# Designing a minibinder against the F91 helix and the I125–V128 strand of DNA topoisomerase IV

The residue that stands out in this site is a phenylalanine on a target helix, a broad aromatic surface that a small protein can cover. The target is DNA topoisomerase IV, and the chain shown may be only one domain of it. The binder is a 66-residue minibinder. Every structure and every effect on binding described here is a model's reasonable guess, not a measurement.

Target sequence: MKKILIALFLLLSLNFYSQELTCEDFKIGTFLIKIDTEKEPYRITRYENYQVEFVKKNDNENIEFTNSVEWIDDCTYRLKYDEKKMSLNAFQKSINENNGVLVKMRKIKGKYLYFDSFIPVDGKIIKVSGKICKS

Starting design: MPKEIDLSKPLTPDDAIALVPILKRLAAEGGVEDGLFNHIYNQAKKAAEQNPSVREYVERELKKIQ

Structure prediction before any mutation:
Amino acid sequence: MKKILIALFLLLSLNFYSQELTCEDFKIGTFLIKIDTEKEPYRITRYENYQVEFVKKNDNENIEFTNSVEWIDDCTYRLKYDEKKMSLNAFQKSINENNGVLVKMRKIKGKYLYFDSFIPVDGKIIKVSGKICKS
Amino acid sequence: MPKEIDLSKPLTPDDAIALVPILKRLAAEGGVEDGLFNHIYNQAKKAAEQNPSVREYVERELKKIQ
């Protein structure tokens, strides 16, 4: 009996130590986002169907943006500015009218998820890449 | 078909020129507070440095924004 319990405990321990991250691990929580060519990361908190982006405007002031989140598949989601929770400027309205920002989670390496985002601007698509980690 | 400008790759002077109207649109639409504006702005200036005529054009047009 003791040998069986020890073996079962070891099997449970192996699962704990060998856990790999997946796109699911980045769906809900608080994250730091780093855009590849930018110096400063920014923070988001993502919930099931929306997220709050926290962007520093200056030393004493921050701006919050609320986005609706639509999951297209396990690793792909669409962001729009939430018109019910914020007043939109013309740029933000244009983003929503052109079907928002598409985000594709490309790969996970260690604690980092690497993504591409596709932003509609002036009849073109701006592709921006970066990485996400839990904060 | 929308043309894609990939900011994760090295940009050419022609890309810098193509980004000028985008930056003007973003500024006119109140987008200057968005990190996207700053990102595109810096990438356009960097790419324009590869060609002196393009650098002068881009600098002139971007001054009109500010």

The phenylalanine is F91, with A90 and S94 on the same helix. Beside it runs a target strand, I125 to V128, whose side chains alternate between greasy and charged. Acidic D122 and basic K124 lie close by, and a loop carrying T37 and E38 forms the far edge.

In the starting model, the binder's first strand lies along the target strand, with backbone hydrogen bonds from K3, I5 and L7. Helix 1 places I22, R25, L26 and E29 over V121, D122 and F91. Helix 2 brings L36 to F91 and I119, I40 to I126, and H39 to the T37 loop.

## Trial 1: I5L

I5 sits mid-strand on the binder, against target I126. Its substitution by leucine, I5L, was predicted to be neutral, and the starting design was kept. L5 held the same backbone hydrogen bonds to I125 and K127 and still covered I126. The likely reason is that leucine and isoleucine are equally greasy and nearly equal in size.

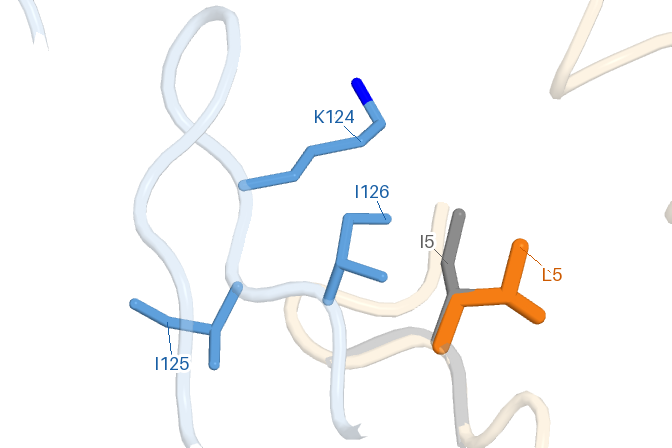
Close-up of I5L with target residues K124, I125 and I126 in blue, the old side chain in gray and the new one in orange. Throughout, dashed lines are the polar contacts of just the one model drawn; a bond that most other predictions lack is treated as absent in the text.

## Trial 2: I40D

I40, on helix 2, rested against target I126. Replacing it with aspartate, I40D, made no real difference to predicted binding, so the starting design stayed in place. D40 left I126 and lay near V128 instead. A charged group gains little from a greasy neighbor, so a loss might have been expected; the contacts do not explain why none was predicted. Perhaps this position carries little of the binding.

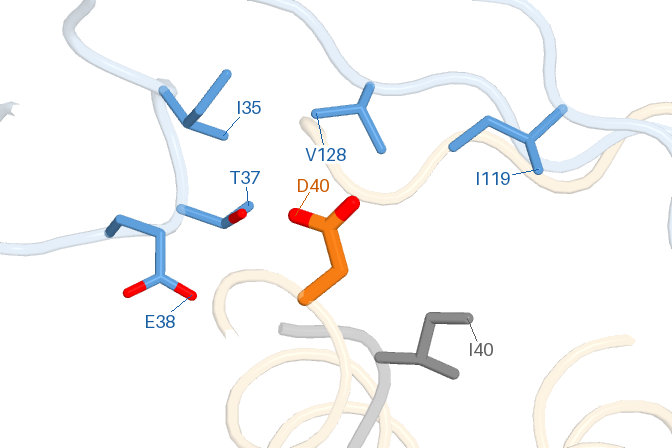
Close-up of I40D, with the old binder laid onto the new pose and target residues I35, T37, E38, I119 and V128 shown.

## Trial 3: G31W

G31 lies in the loop between the binder's two helices, close to F91 but with no side chain to cover it. With G31W, predicted binding was weaker, and the substitution was not kept. W31 did reach F91, aromatic against aromatic. However, the neighboring backbone hydrogen bonds disappeared: those of E29 to A90 and F91, and that of G30 to N89. Tryptophan is far larger than glycine, and its bulk probably disturbed the loop.

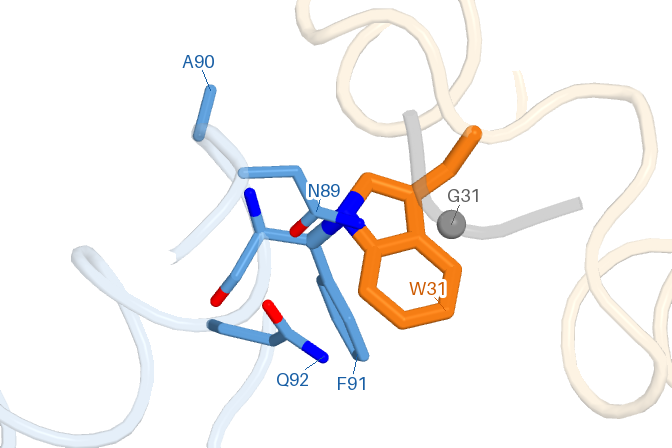
Close-up of G31W beside target residues N89, A90, F91 and Q92.

## Trial 4: E4D

E4, on the binder's first strand, lay along target K127, its opposite in charge. Shortening it to aspartate, E4D, was predicted to be neutral, and the starting design remained the reference. D4 turned to I125, touching it and hydrogen-bonding to its backbone. Meanwhile K3 lost its backbone bond to I125, and H39 lost its hydrogen bond to T37. The new bond may simply have offset those losses, since the negative charge was unchanged.

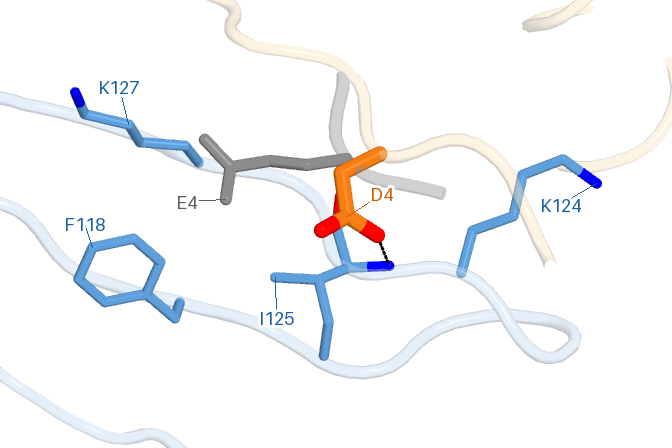
Close-up of E4D with target residues F118, K124, I125 and K127.

## Trial 5: I22E

I22, on helix 1, was nestled against target V121 and K124. Putting glutamate there, I22E, is expected to hurt binding badly, and it was dropped. The model could not settle on a trustworthy placement for this variant, so its contacts cannot be read. A plausible cause is the charge itself: glutamate is costly to bury where a greasy side chain had met V121, even with K124 nearby.

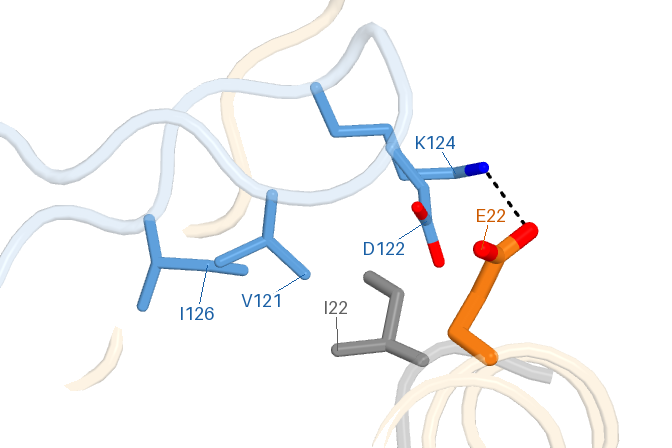
Close-up of I22E with target residues V121, D122, K124 and I126.

## Trial 6: I5V

This trial returned to I5, now with valine. I5V was predicted to weaken binding, and the starting design was retained. V5 kept both backbone hydrogen bonds and its contact with I126, so the listed contacts show little amiss beyond P2 losing touch with I125. Valine is smaller than isoleucine or leucine, and the lost bulk may leave I126 less well covered.

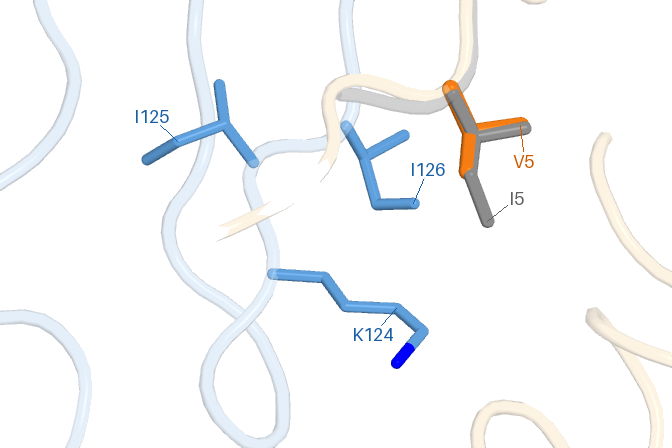
Close-up of I5V with target residues K124, I125 and I126.

## Trial 7: N42Q

N42 is on helix 2 and had no lasting contact with the target. Lengthening it to glutamine, N42Q, left predicted binding about level, and the substitution was not carried forward. Q42 found no steady partner either. Both side chains are polar and uncharged, so a flat result is unsurprising at a position that does not take part in the interface.

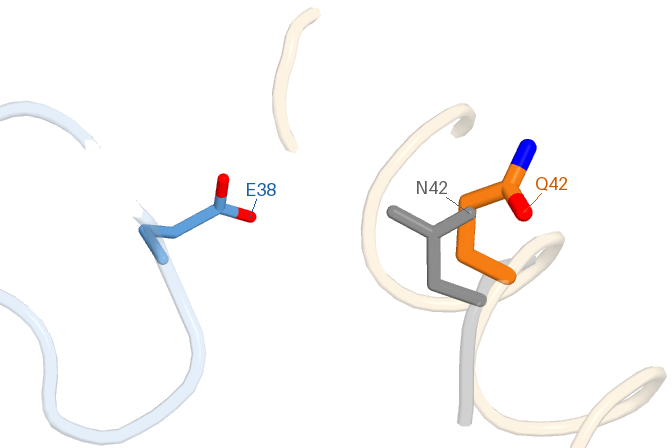
Close-up of N42Q with target residue E38.

## Trial 8: P2A

P2, in the loop ahead of the first strand, leaned on target I125. Trimming it to alanine, P2A, was again predicted to be neutral, and the starting design still stood. A2 made only slight contact with G123, K124 and I125, and E29 lost its backbone hydrogen bond to A90. Alanine is smaller than proline, so the thinner contact makes sense; that it cost nothing suggests P2 adds little here.

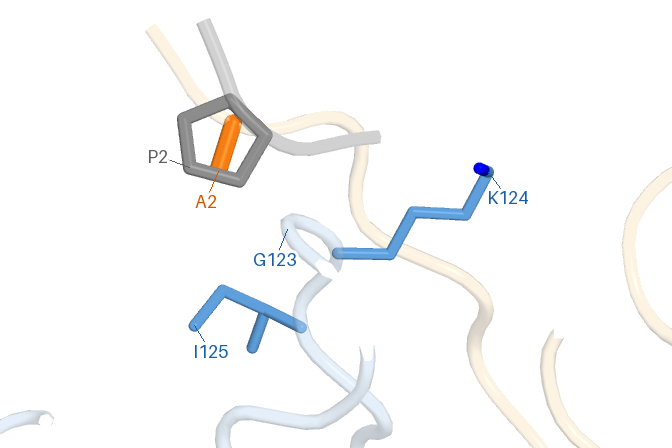
Close-up of P2A with target residues G123, K124 and I125.

## Trial 9: E4I

Position 4 came up again, this time with a greasy side chain. E4I was predicted to be beneficial and became the best design so far. I4 gave up the contact with K127 and settled on I125, while L7 gained contact with V128. Isoleucine offers I125 a greasy partner, which the acids at this position could not, and that probably accounts for the gain.

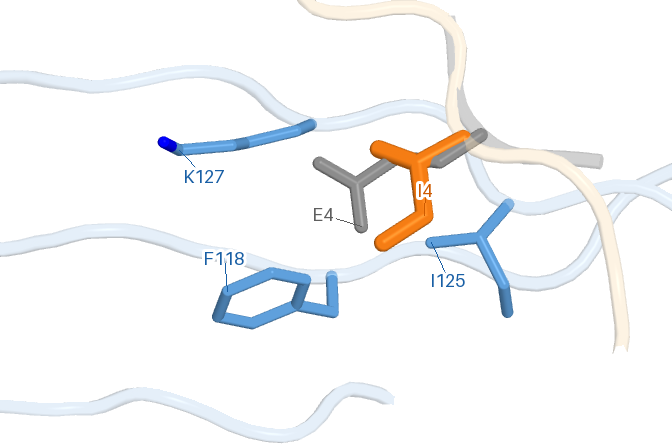
Close-up of E4I with target residues F118, I125 and K127.

## Trial 10: K3D and E29R

Two substitutions were made together on the E4I design: K3D at the start of the strand and E29R at the end of helix 1. The pair was predicted to be deleterious, and E4I remained the best design so far. D3 formed a salt bridge with K124, and R29 a hydrogen bond to S94 while keeping its place on A90 and F91. L7 lost V128, and H39 lost its packing against T37. The added polar contacts evidently did not pay, but the trial cannot say which substitution did the harm.

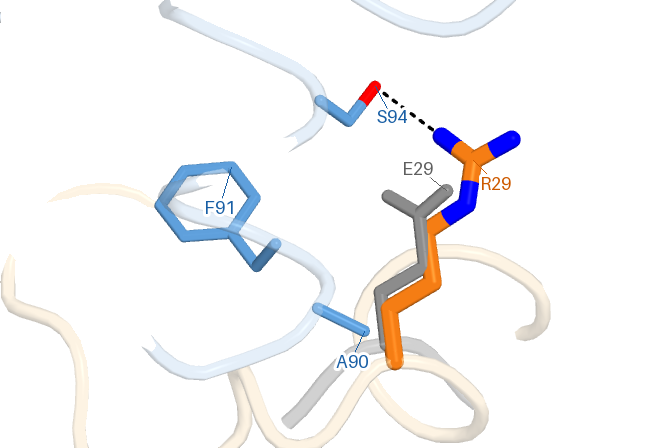
Close-up of E29R with target residues A90, F91 and S94.

## Trial 11: I5L and N51D

I5L returned, joined by N51D in a binder loop away from the target. Together they were expected to hurt, and the E4I design was kept. L5 reproduced every contact of I5, and neither N51 nor D51 met the target steadily. Elsewhere, L7 lost V128 and I22 lost V121. I5L alone had been neutral in the starting design, but the background had since changed, so the blame cannot be assigned to either substitution.

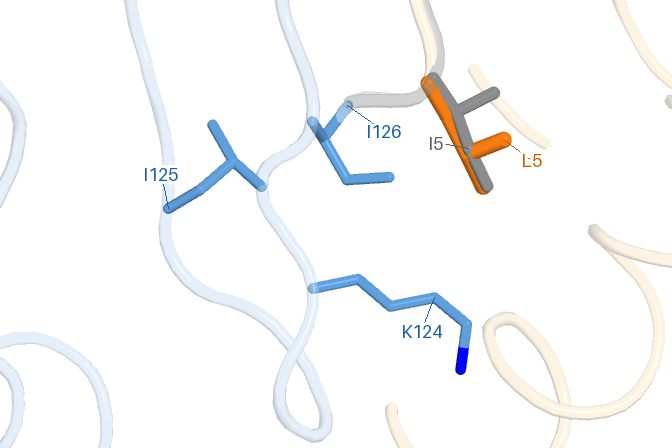
Close-up of I5L with target residues K124, I125 and I126.

## Trial 12: P2H and I40Y

Here P2H, in the leading loop, was combined with I40Y on helix 2. Predicted binding was much weaker, and the pair was rejected. H2 lost I125 and only grazed G123, whereas Y40 still covered I126. L7 also lost V128, and L26 lost V121. Histidine is more polar than proline and suits I125 less well, but tyrosine's extra bulk could equally be at fault; the two were not separated.

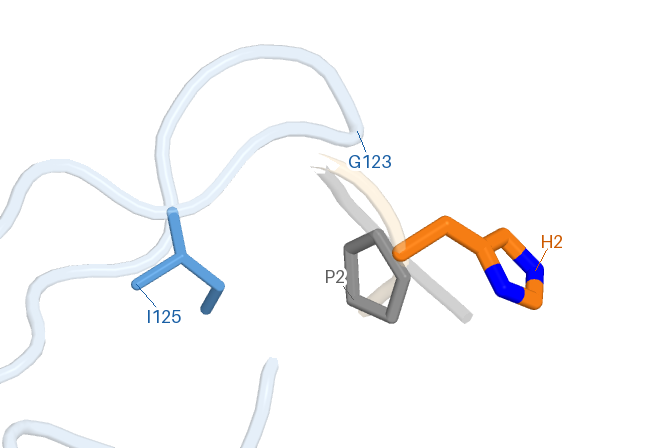
Close-up of P2H with target residues G123 and I125.

## Trial 13: I5V

I5V was tried a second time, now on the E4I design. It was predicted to be strongly deleterious, a larger drop than in the starting design, and isoleucine stayed. V5 again kept its backbone hydrogen bonds to I125 and K127 and its contact with I126, so the contacts alone do not explain the size of the loss. Valine's smaller side chain remains the simplest suspect.

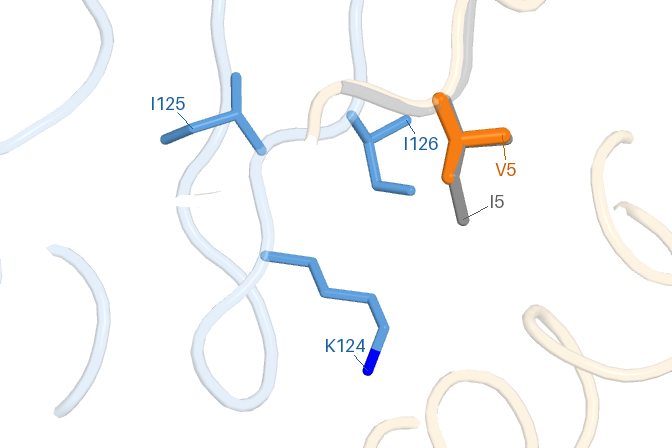
Close-up of I5V on the later design, with target residues K124, I125 and I126.

## Trial 14: E29Q and H39Y

Two substitutions came together: E29Q on helix 1 and H39Y on helix 2. The pair was predicted to strengthen binding and became the best design so far. Q29 stayed on A90 and F91 and gained a hydrogen bond to S94, though the backbone bond to F91 was lost. Y39 kept its contact with T37 but gave up hydrogen bonds to T37 and E38. Glutamine removes a negative charge and tyrosine adds a larger aromatic surface; either could be responsible, or both.

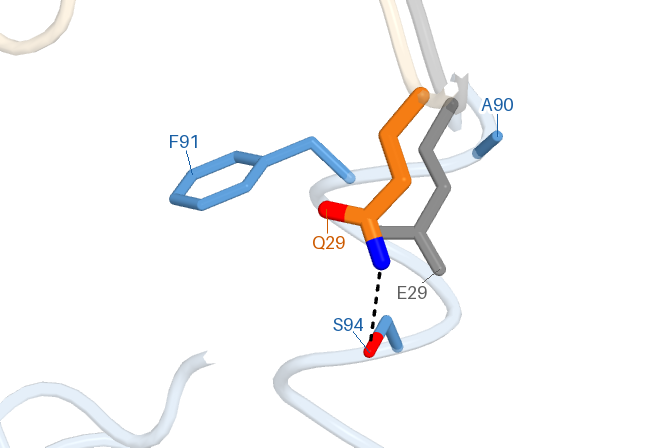
Close-up of E29Q with target residues A90, F91 and S94.

## Trial 15: K3E

K3 was changed alone this time, to glutamate. K3E was predicted to weaken binding, and the design with Q29 and Y39 was kept. E3 lay against K124, its opposite in charge, and held the backbone hydrogen bond to I125. Yet L7 lost V128, and Q29 lost its hydrogen bond to S94. An attraction to K124 apparently does not make up for what is lost elsewhere.

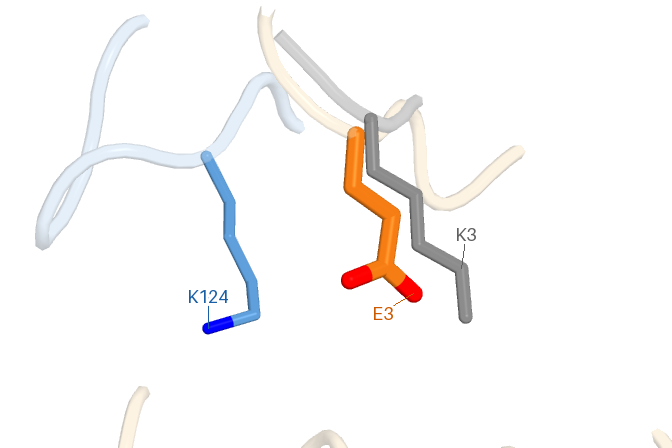
Close-up of K3E with target residue K124.

## Trial 16: R25H

R25, on helix 1, formed a salt bridge with target D122 and also touched V121. Its replacement by histidine, R25H, was predicted to improve binding and became the best design so far. H25 kept contact with D122 but lost the salt bridge. In the loop that follows, G30 gained a backbone hydrogen bond to F91, G31 one to N89, and V32 touched F91. Histidine is smaller than arginine, which may have let the loop sit closer.

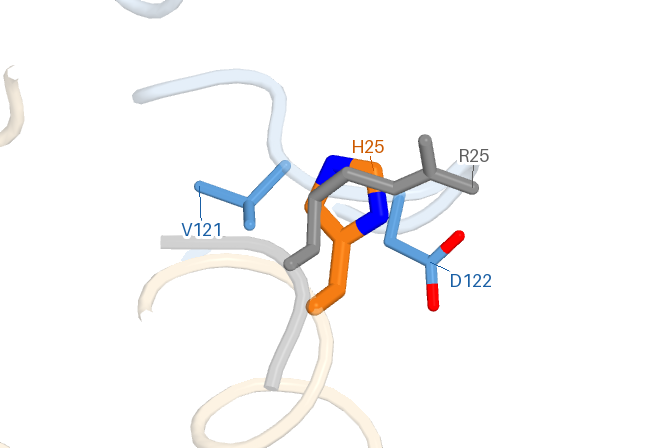
Close-up of R25H with target residues V121 and D122.

## The final design

The best design overall is the one from the last trial, carrying E4I, R25H, E29Q and H39Y. It is predicted to bind far more strongly than the starting design, through a confidently modelled interface.

Final design: MPKIIDLSKPLTPDDAIALVPILKHLAAQGGVEDGLFNYIYNQAKKAAEQNPSVREYVERELKKIQ

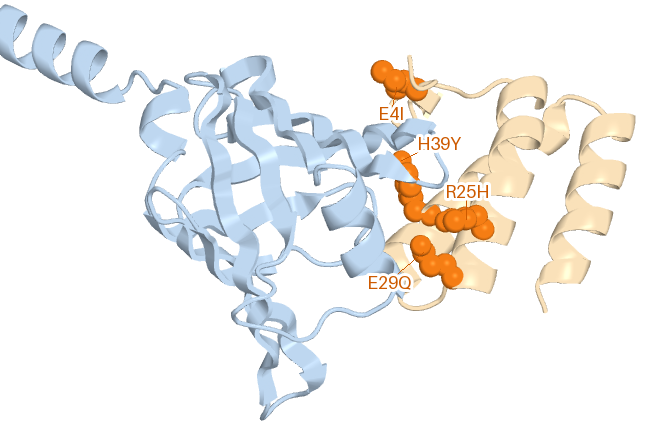
The whole final complex, with the target in pale blue, the binder in pale orange and the changed side chains as orange spheres.

## What this target wants from a binder

The predictions favor a greasy first strand on the binder, paired with target residues I125 to K127. Position 5 needs isoleucine: valine was predicted to be worse both times, while leucine was neutral alone and worse alongside N51D. Position 4 favors isoleucine against I125 over glutamate or aspartate. Lysine is the safer choice at position 3, since glutamate alone and aspartate in a pair both came with weaker predictions despite meeting K124.

On helix 1, position 22 should stay greasy against V121; a charge there is the clearest thing to avoid. Position 25 favors histidine over arginine near D122, so a salt bridge is not essential. Glutamine at 29 and tyrosine at 39 are worth keeping together, as their separate effects are unknown. A hydrogen bond to S94 is no guarantee, because arginine at 29 made one in a weaker design.

Around F91, the predictions favor keeping L26 and L36 in place and leaving G31 small, so that the loop's backbone can bond to the target. Positions 2 and 40 tolerated alanine and aspartate respectively, but histidine and tyrosine there, tried together, carried a heavy predicted cost. Position 42 offers little to gain. One spot remains untested: E33 sits near the target's E38, like charge beside like, and a neutral or basic side chain there would be a reasonable next substitution.